A protein surface rich in leucine, isoleucine, valine and methionine offers a binder few charges to pair with, so recognition has to come largely from shape. The problem is to cover greasy side chains closely while accommodating the polar groups around them. Here that surface is a mostly helical patch on an anti-sigma factor antagonist from the Terrabacteria group, and the binder is a three-helix miniprotein of 69 residues. All structures and binding effects below are computed by a model, and none has been measured.

Target sequence: MKSPVKVPEIALFEPNGYITAANVLEFQEQLTNLVNRSRSITFLVDMSRVEFLDSAGLMALVTAFRLAQSQEKSFNICSISPSVKIIFELTQLDRVLSIFPSRADFDAVITLPQAA

Starting binder: NEEVSLEDIDPEELEAIFSALADFLKSSSERKRKKVAKYVKKVRKEGGSSFKGYLKALKKILKEAKKDQ

Mutations are always in the binder. Each variant is built on, and compared with, the best design so far, called the reference. Initially this is the starting binder.

The variant Leu6Tyr/Phe18Met is expected to reduce affinity. In the first helix, Phe18 reaches target Ser55, Leu58, Met59, Val62, Ile87, Phe88, Thr91 and Leu93, whereas methionine retains only Leu58, Met59 and Ile87. In the N-terminal loop, Tyr6 trades target Phe65 and Arg66 for Leu93. The loss of the broad aromatic ring is a plausible cause, although either mutation could contribute.

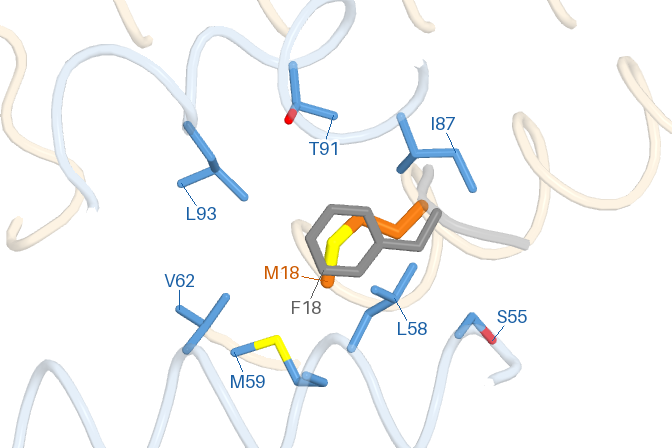
Phe18Met near target Leu58, Met59 and Ile87, with the old side chain gray, the new one orange and target residues blue. In every panel, a dashed line is a polar contact in that particular model; only those that persist from model to model count as bonds in the text.

Pro11Phe/Phe51Met should leave affinity about the same. Pro11, in the first helix, only grazes the target, while phenylalanine lies against target Met59, Val62, Thr63 and Arg66. In the third helix, Met51 keeps the old contacts with target Gln92 and Leu93. Added contact evidently need not bring a predicted gain, and the reference stands.

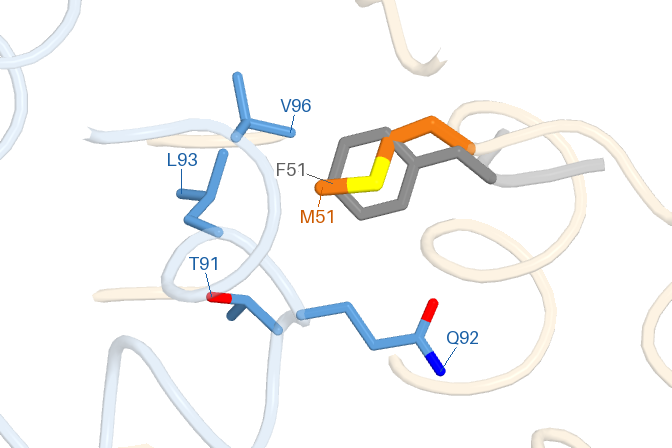
Phe51Met beside target Gln92 and Leu93.

Ala37Tyr is expected to enhance affinity. Alanine at this second-helix position makes no lasting contact, but tyrosine reaches target Ile86 and Leu90. Its ring probably covers hydrophobic surface that a methyl group cannot, outweighing the contact that binder Phe51 loses with target Gln92. This variant becomes the reference.

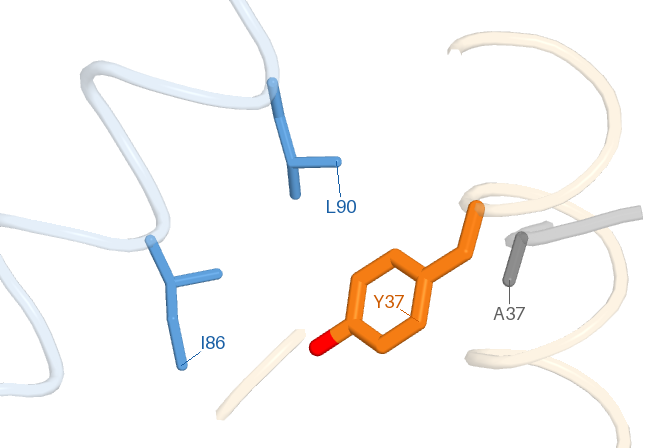
Ala37Tyr with target Ile86 and Leu90.

A large reduction in affinity is expected from Leu14Val/Phe18Tyr/Leu21Met/Phe51Met. The binder shifts, and Tyr18 now meets target Asp54, Ser55 and Ile87, abandoning most of phenylalanine's hydrophobic partners. Val14 and Met51 lose target Leu93, and Met21 loses target Ile87. The tyrosine hydroxyl may be hard to bury in a nonpolar pocket, but its effect cannot be separated from the others.

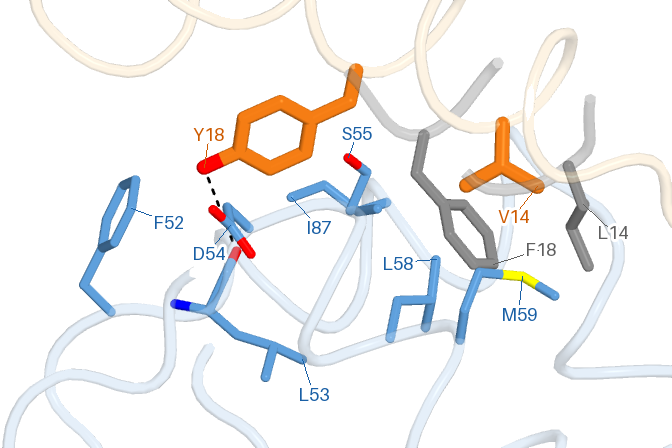
Phe18Tyr and Leu14Val near target Asp54, Ser55, Met59 and Ile87.

With Glu7Ala/Val43Ile, expected affinity is essentially unchanged. Loop position 7 only brushes target Arg66 with either side chain, and second-helix position 43 gives up a marginal contact with target Gln92. Neither appears to contribute much.

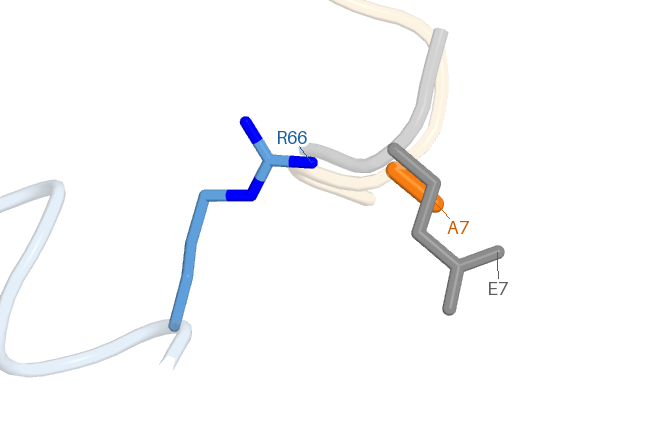
Glu7Ala near target Arg66.

The pair Glu2Pro/Ser19Ala is expected to enhance affinity and becomes the reference. Position 2 has no stable target contact before or after, and position 19 still just skims target Ser55, so their contacts do not explain the gain. Elsewhere, binder Arg44 acquires a hydrogen bond to target Gln92. Proline might stiffen the loop, and alanine might stabilize the first helix.

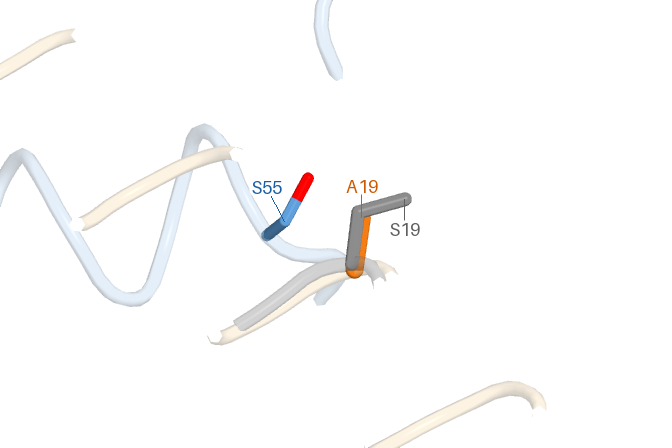
Ser19Ala near target Ser55.

Leu14Arg/Glu15Gln/Phe18Ile/Phe51Leu is expected to reduce affinity sharply. The model finds no reliable binding arrangement, so the new contacts cannot be read. Placing a charge where leucine lay against target Met59 and Leu93, while removing the ring at position 18, plausibly undermines the hydrophobic center.

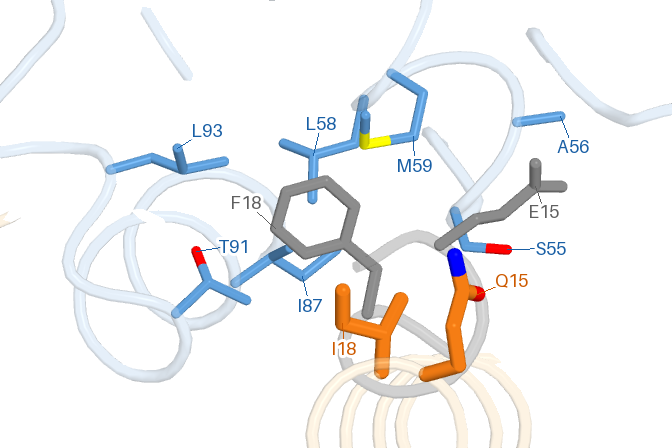
Phe18Ile and Glu15Gln with target Ser55, Ala56, Met59 and Ile87.

For Asn1Ser/Leu58Ser, too, the expected reduction in affinity is large. Binder Leu58, in the third helix, rests on target Thr91, and serine replaces this contact with a hydrogen bond to the backbone of target Leu90. Position 1 loses only a glancing contact with target Arg95, while binder Arg44 loses its bond to target Gln92. The new hydrogen bond seems a poor exchange for leucine's bulk, which may also support the binder's own core.

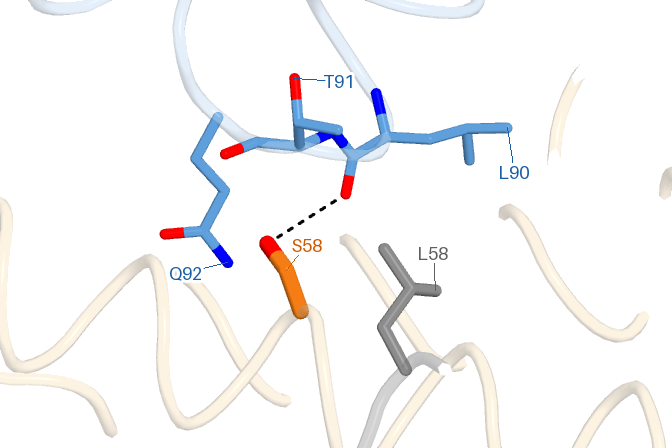
Leu58Ser beside target Leu90, Thr91 and Gln92.

Leu14His is expected to reduce affinity. Leucine spans target Met59 and Leu93, but histidine touches only Met59, and new hydrogen bonds from binder Glu15 and Arg44 to the target backbone do not compensate. This single mutation suggests that a polar ring suits the spot less well than an aliphatic chain.

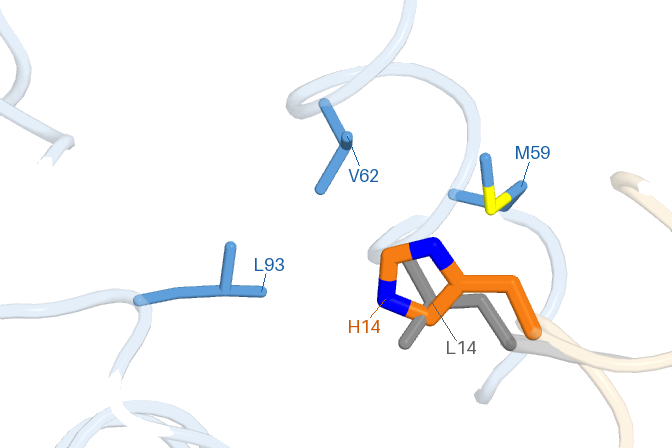
Leu14His near target Met59, Val62 and Leu93.

Little change in affinity is expected from Leu21Val. The smaller side chain, in the first helix, still meets target Ile87 and Leu90, which probably explains why it is tolerated. The reference keeps leucine.

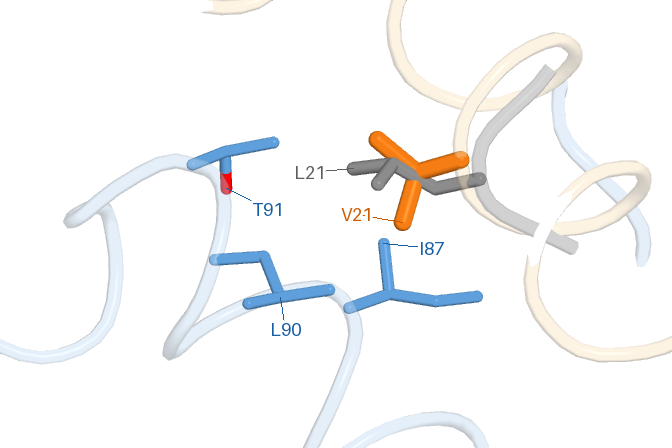
Leu21Val against target Ile87 and Leu90.

Pro11Asp/Leu21Val/Arg44Lys/Phe51Ala lowers the expected affinity. Asp11 forms a salt bridge with target Arg66, and Val21 keeps its partners. However, Lys44 lacks arginine's hydrogen bond to target Gln92, Ala51 no longer reaches target Leu93, and binder Leu6 loses target Val62, Phe65 and Arg66. The lost packing may outweigh the new ion pair, though no single mutation can be blamed.

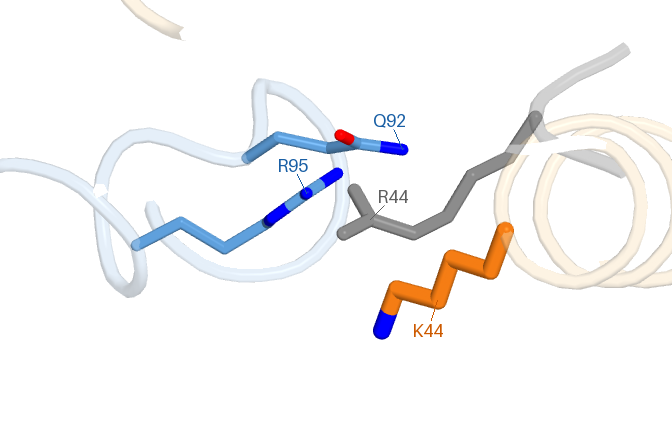
Arg44Lys near target Gln92 and Arg95.

Glu15Tyr/Leu25Phe/Tyr37Trp/Tyr54Leu is expected to reduce affinity greatly. Tyr15 keeps glutamate's partners, Phe25 exchanges target Ile87 for Leu90, and Trp37 exchanges target Ile86 for Glu89. In the third helix, Leu54 loses both the hydrogen bond to the backbone of target Leu90 and the contact with target Thr91. That is the clearest chemical loss, but the other changes may share responsibility.

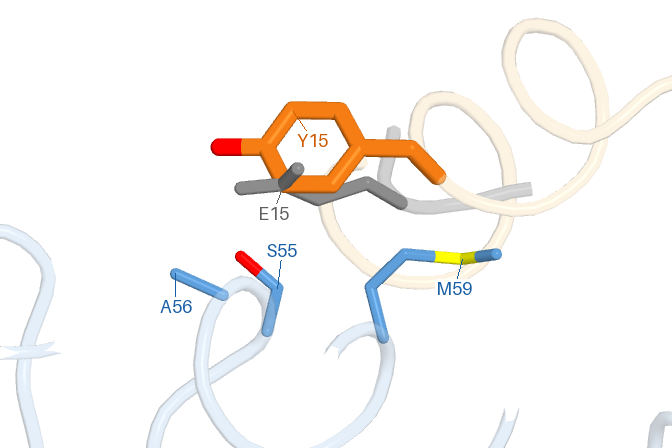
Glu15Tyr beside target Ser55, Ala56 and Met59.

Enhanced affinity is expected for Glu3Lys/Asp10Thr/Lys26Gln/Arg44Lys, which becomes the reference. Only position 44, in the second helix, contacts the target consistently. Arginine there bonds to target Gln92 but lies close to the like charge of target Arg95. Lysine avoids that approach, stays against Gln92 and hydrogen-bonds to the backbone of target Glu89. Reduced repulsion may help, yet the same mutation appeared in a variant predicted to be weaker, so the credit belongs to the set.

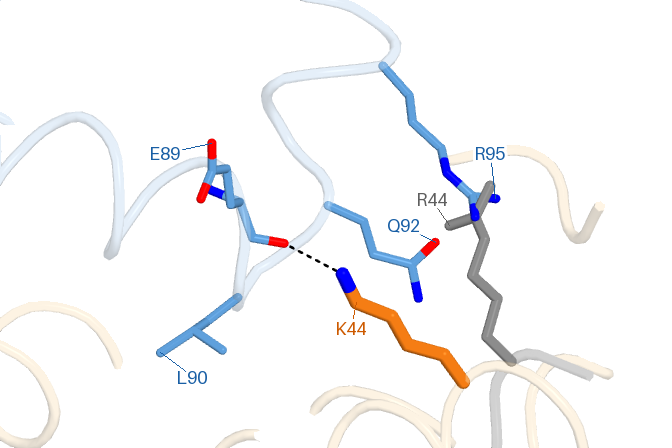
Arg44Lys with target Glu89, Gln92 and Arg95.

Phe18Asp is expected to reduce affinity drastically, and no trustworthy complex emerges. A small carboxylate replaces the ring that lay among target Leu58, Met59, Val62, Ile87 and Leu93. Binding in the same way would presumably leave a cavity and bury an unpaired charge. Here the damage traces to position 18 alone.

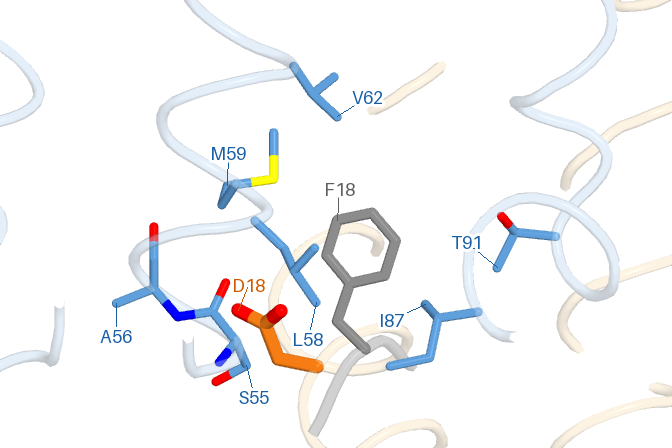
Phe18Asp laid onto the reference's pose, among target Leu58, Met59, Val62 and Ile87.

Tyr54Met brings a steep fall in expected affinity. Tyrosine lies along target Leu90, Thr91 and Gln92 and hydrogen-bonds to the Leu90 backbone, whereas methionine keeps only the Gln92 contact. As the earlier leucine suggested, hydrophobicity alone seems insufficient here. The position probably needs both ring and hydroxyl.

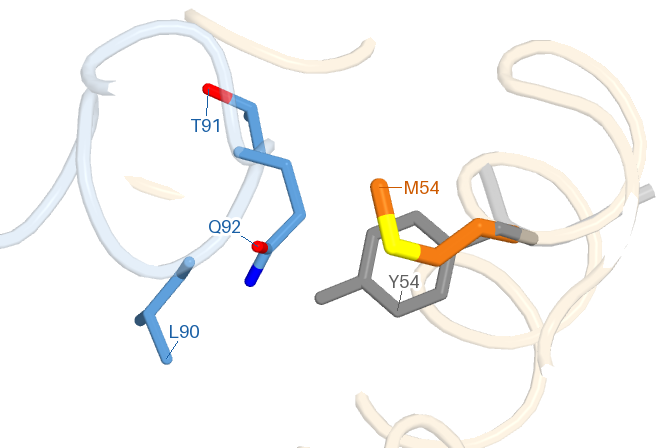
Tyr54Met beside target Leu90, Thr91 and Gln92.

Val4Leu/Ala22Ile is expected to be roughly neutral for affinity. Leu4 adds target Arg95 to valine's partners, Gln92 and Val96, and Ile22 reaches from the first helix to target Asp54 and Ser55. Meanwhile binder Leu6 loses target Val62 and Leu93, so gains and losses may cancel. The reference is retained.

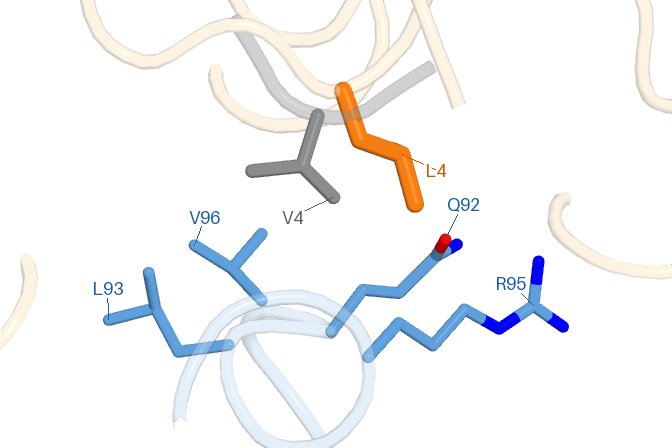
Val4Leu near target Gln92, Arg95 and Val96.

Affinity is expected to drop severely with Leu14Ala/Phe18Leu/Phe51Trp/Leu58Phe, for which the model cannot place the binder with confidence. Two side chains facing target Met59, Val62 and Leu93 shrink, while two near target Thr91 grow. All four stay hydrophobic, which suggests that the placement of bulk matters as well as its chemistry.

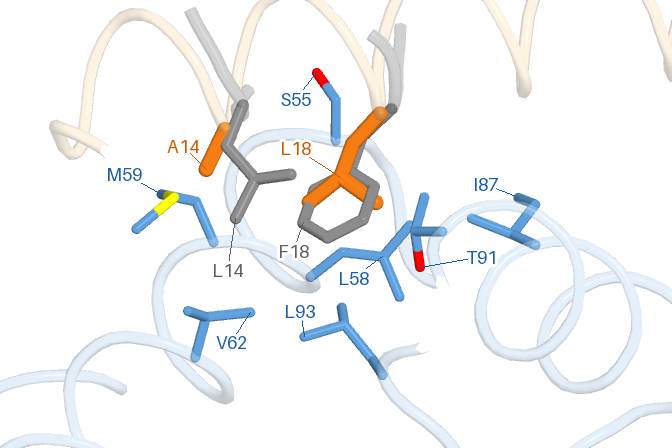
Phe18Leu and Leu14Ala with target Met59, Val62, Ile87 and Leu93.

Glu15Asp is expected to reduce affinity. Glutamate extends from the first helix across target Ser55, Ala56 and Met59, while aspartate, one methylene shorter, reaches only Met59. Since the charge is unchanged, the likely causes are lost reach and aspartate's poorer fit in a helix.

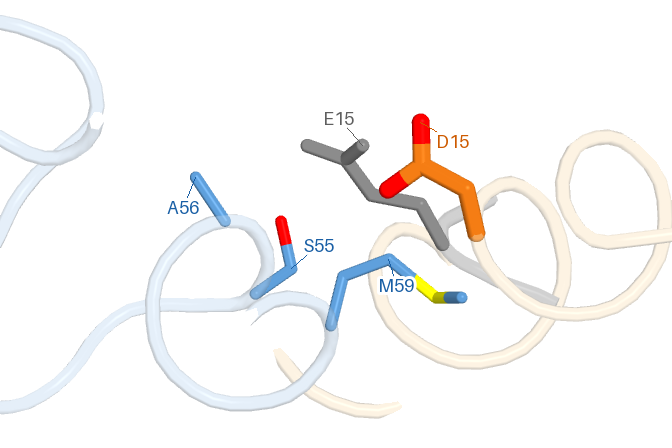
Glu15Asp near target Ser55, Ala56 and Met59.

The best design overall therefore carries Glu2Pro/Glu3Lys/Asp10Thr/Ser19Ala/Lys26Gln/Ala37Tyr/Arg44Lys. Its interface is modelled with confidence, and its predicted binding is far better than that of the starting binder.

Final binder: NPKVSLEDITPEELEAIFAALADFLQSSSERKRKKVYKYVKKVKKEGGSSFKGYLKALKKILKEAKKDQ

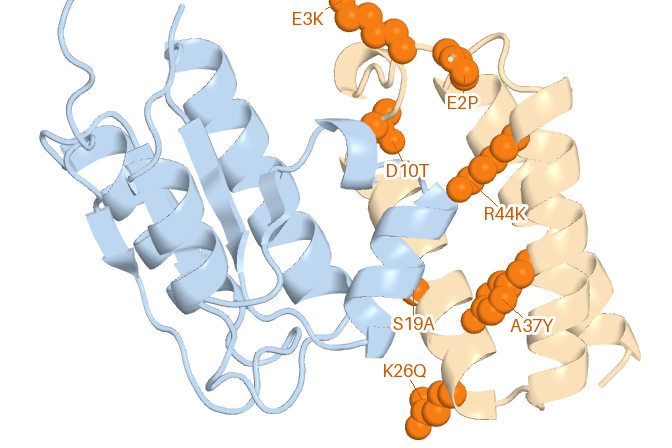
The final complex, with the target pale blue, the binder pale orange and side chains that differ from the start as orange spheres.

The predictions favor a binder built around Phe18, whose ring fills the hydrophobic pocket between target Met59 and Ile87, with aliphatic Leu14 alongside covering target Met59, Val62 and Leu93. They also favor Tyr54 for its packing and its hydrogen bond to the backbone of target Leu90, and Tyr37 to cover target Ile86 and Leu90. Binder position 15 appears to need glutamate's length. Less certainly, binder position 58 prefers leucine against target Thr91, and lysine suits position 44 near target Arg95. There is more freedom at position 21, which accepts valine, and at position 51, which accepts methionine.

The changes to avoid are polar or charged groups at positions 14 and 18, and the removal of the ring at 18 or 54. In these models, an extra peripheral contact, hydrogen bond or salt bridge does not make up for lost packing on the hydrophobic surface.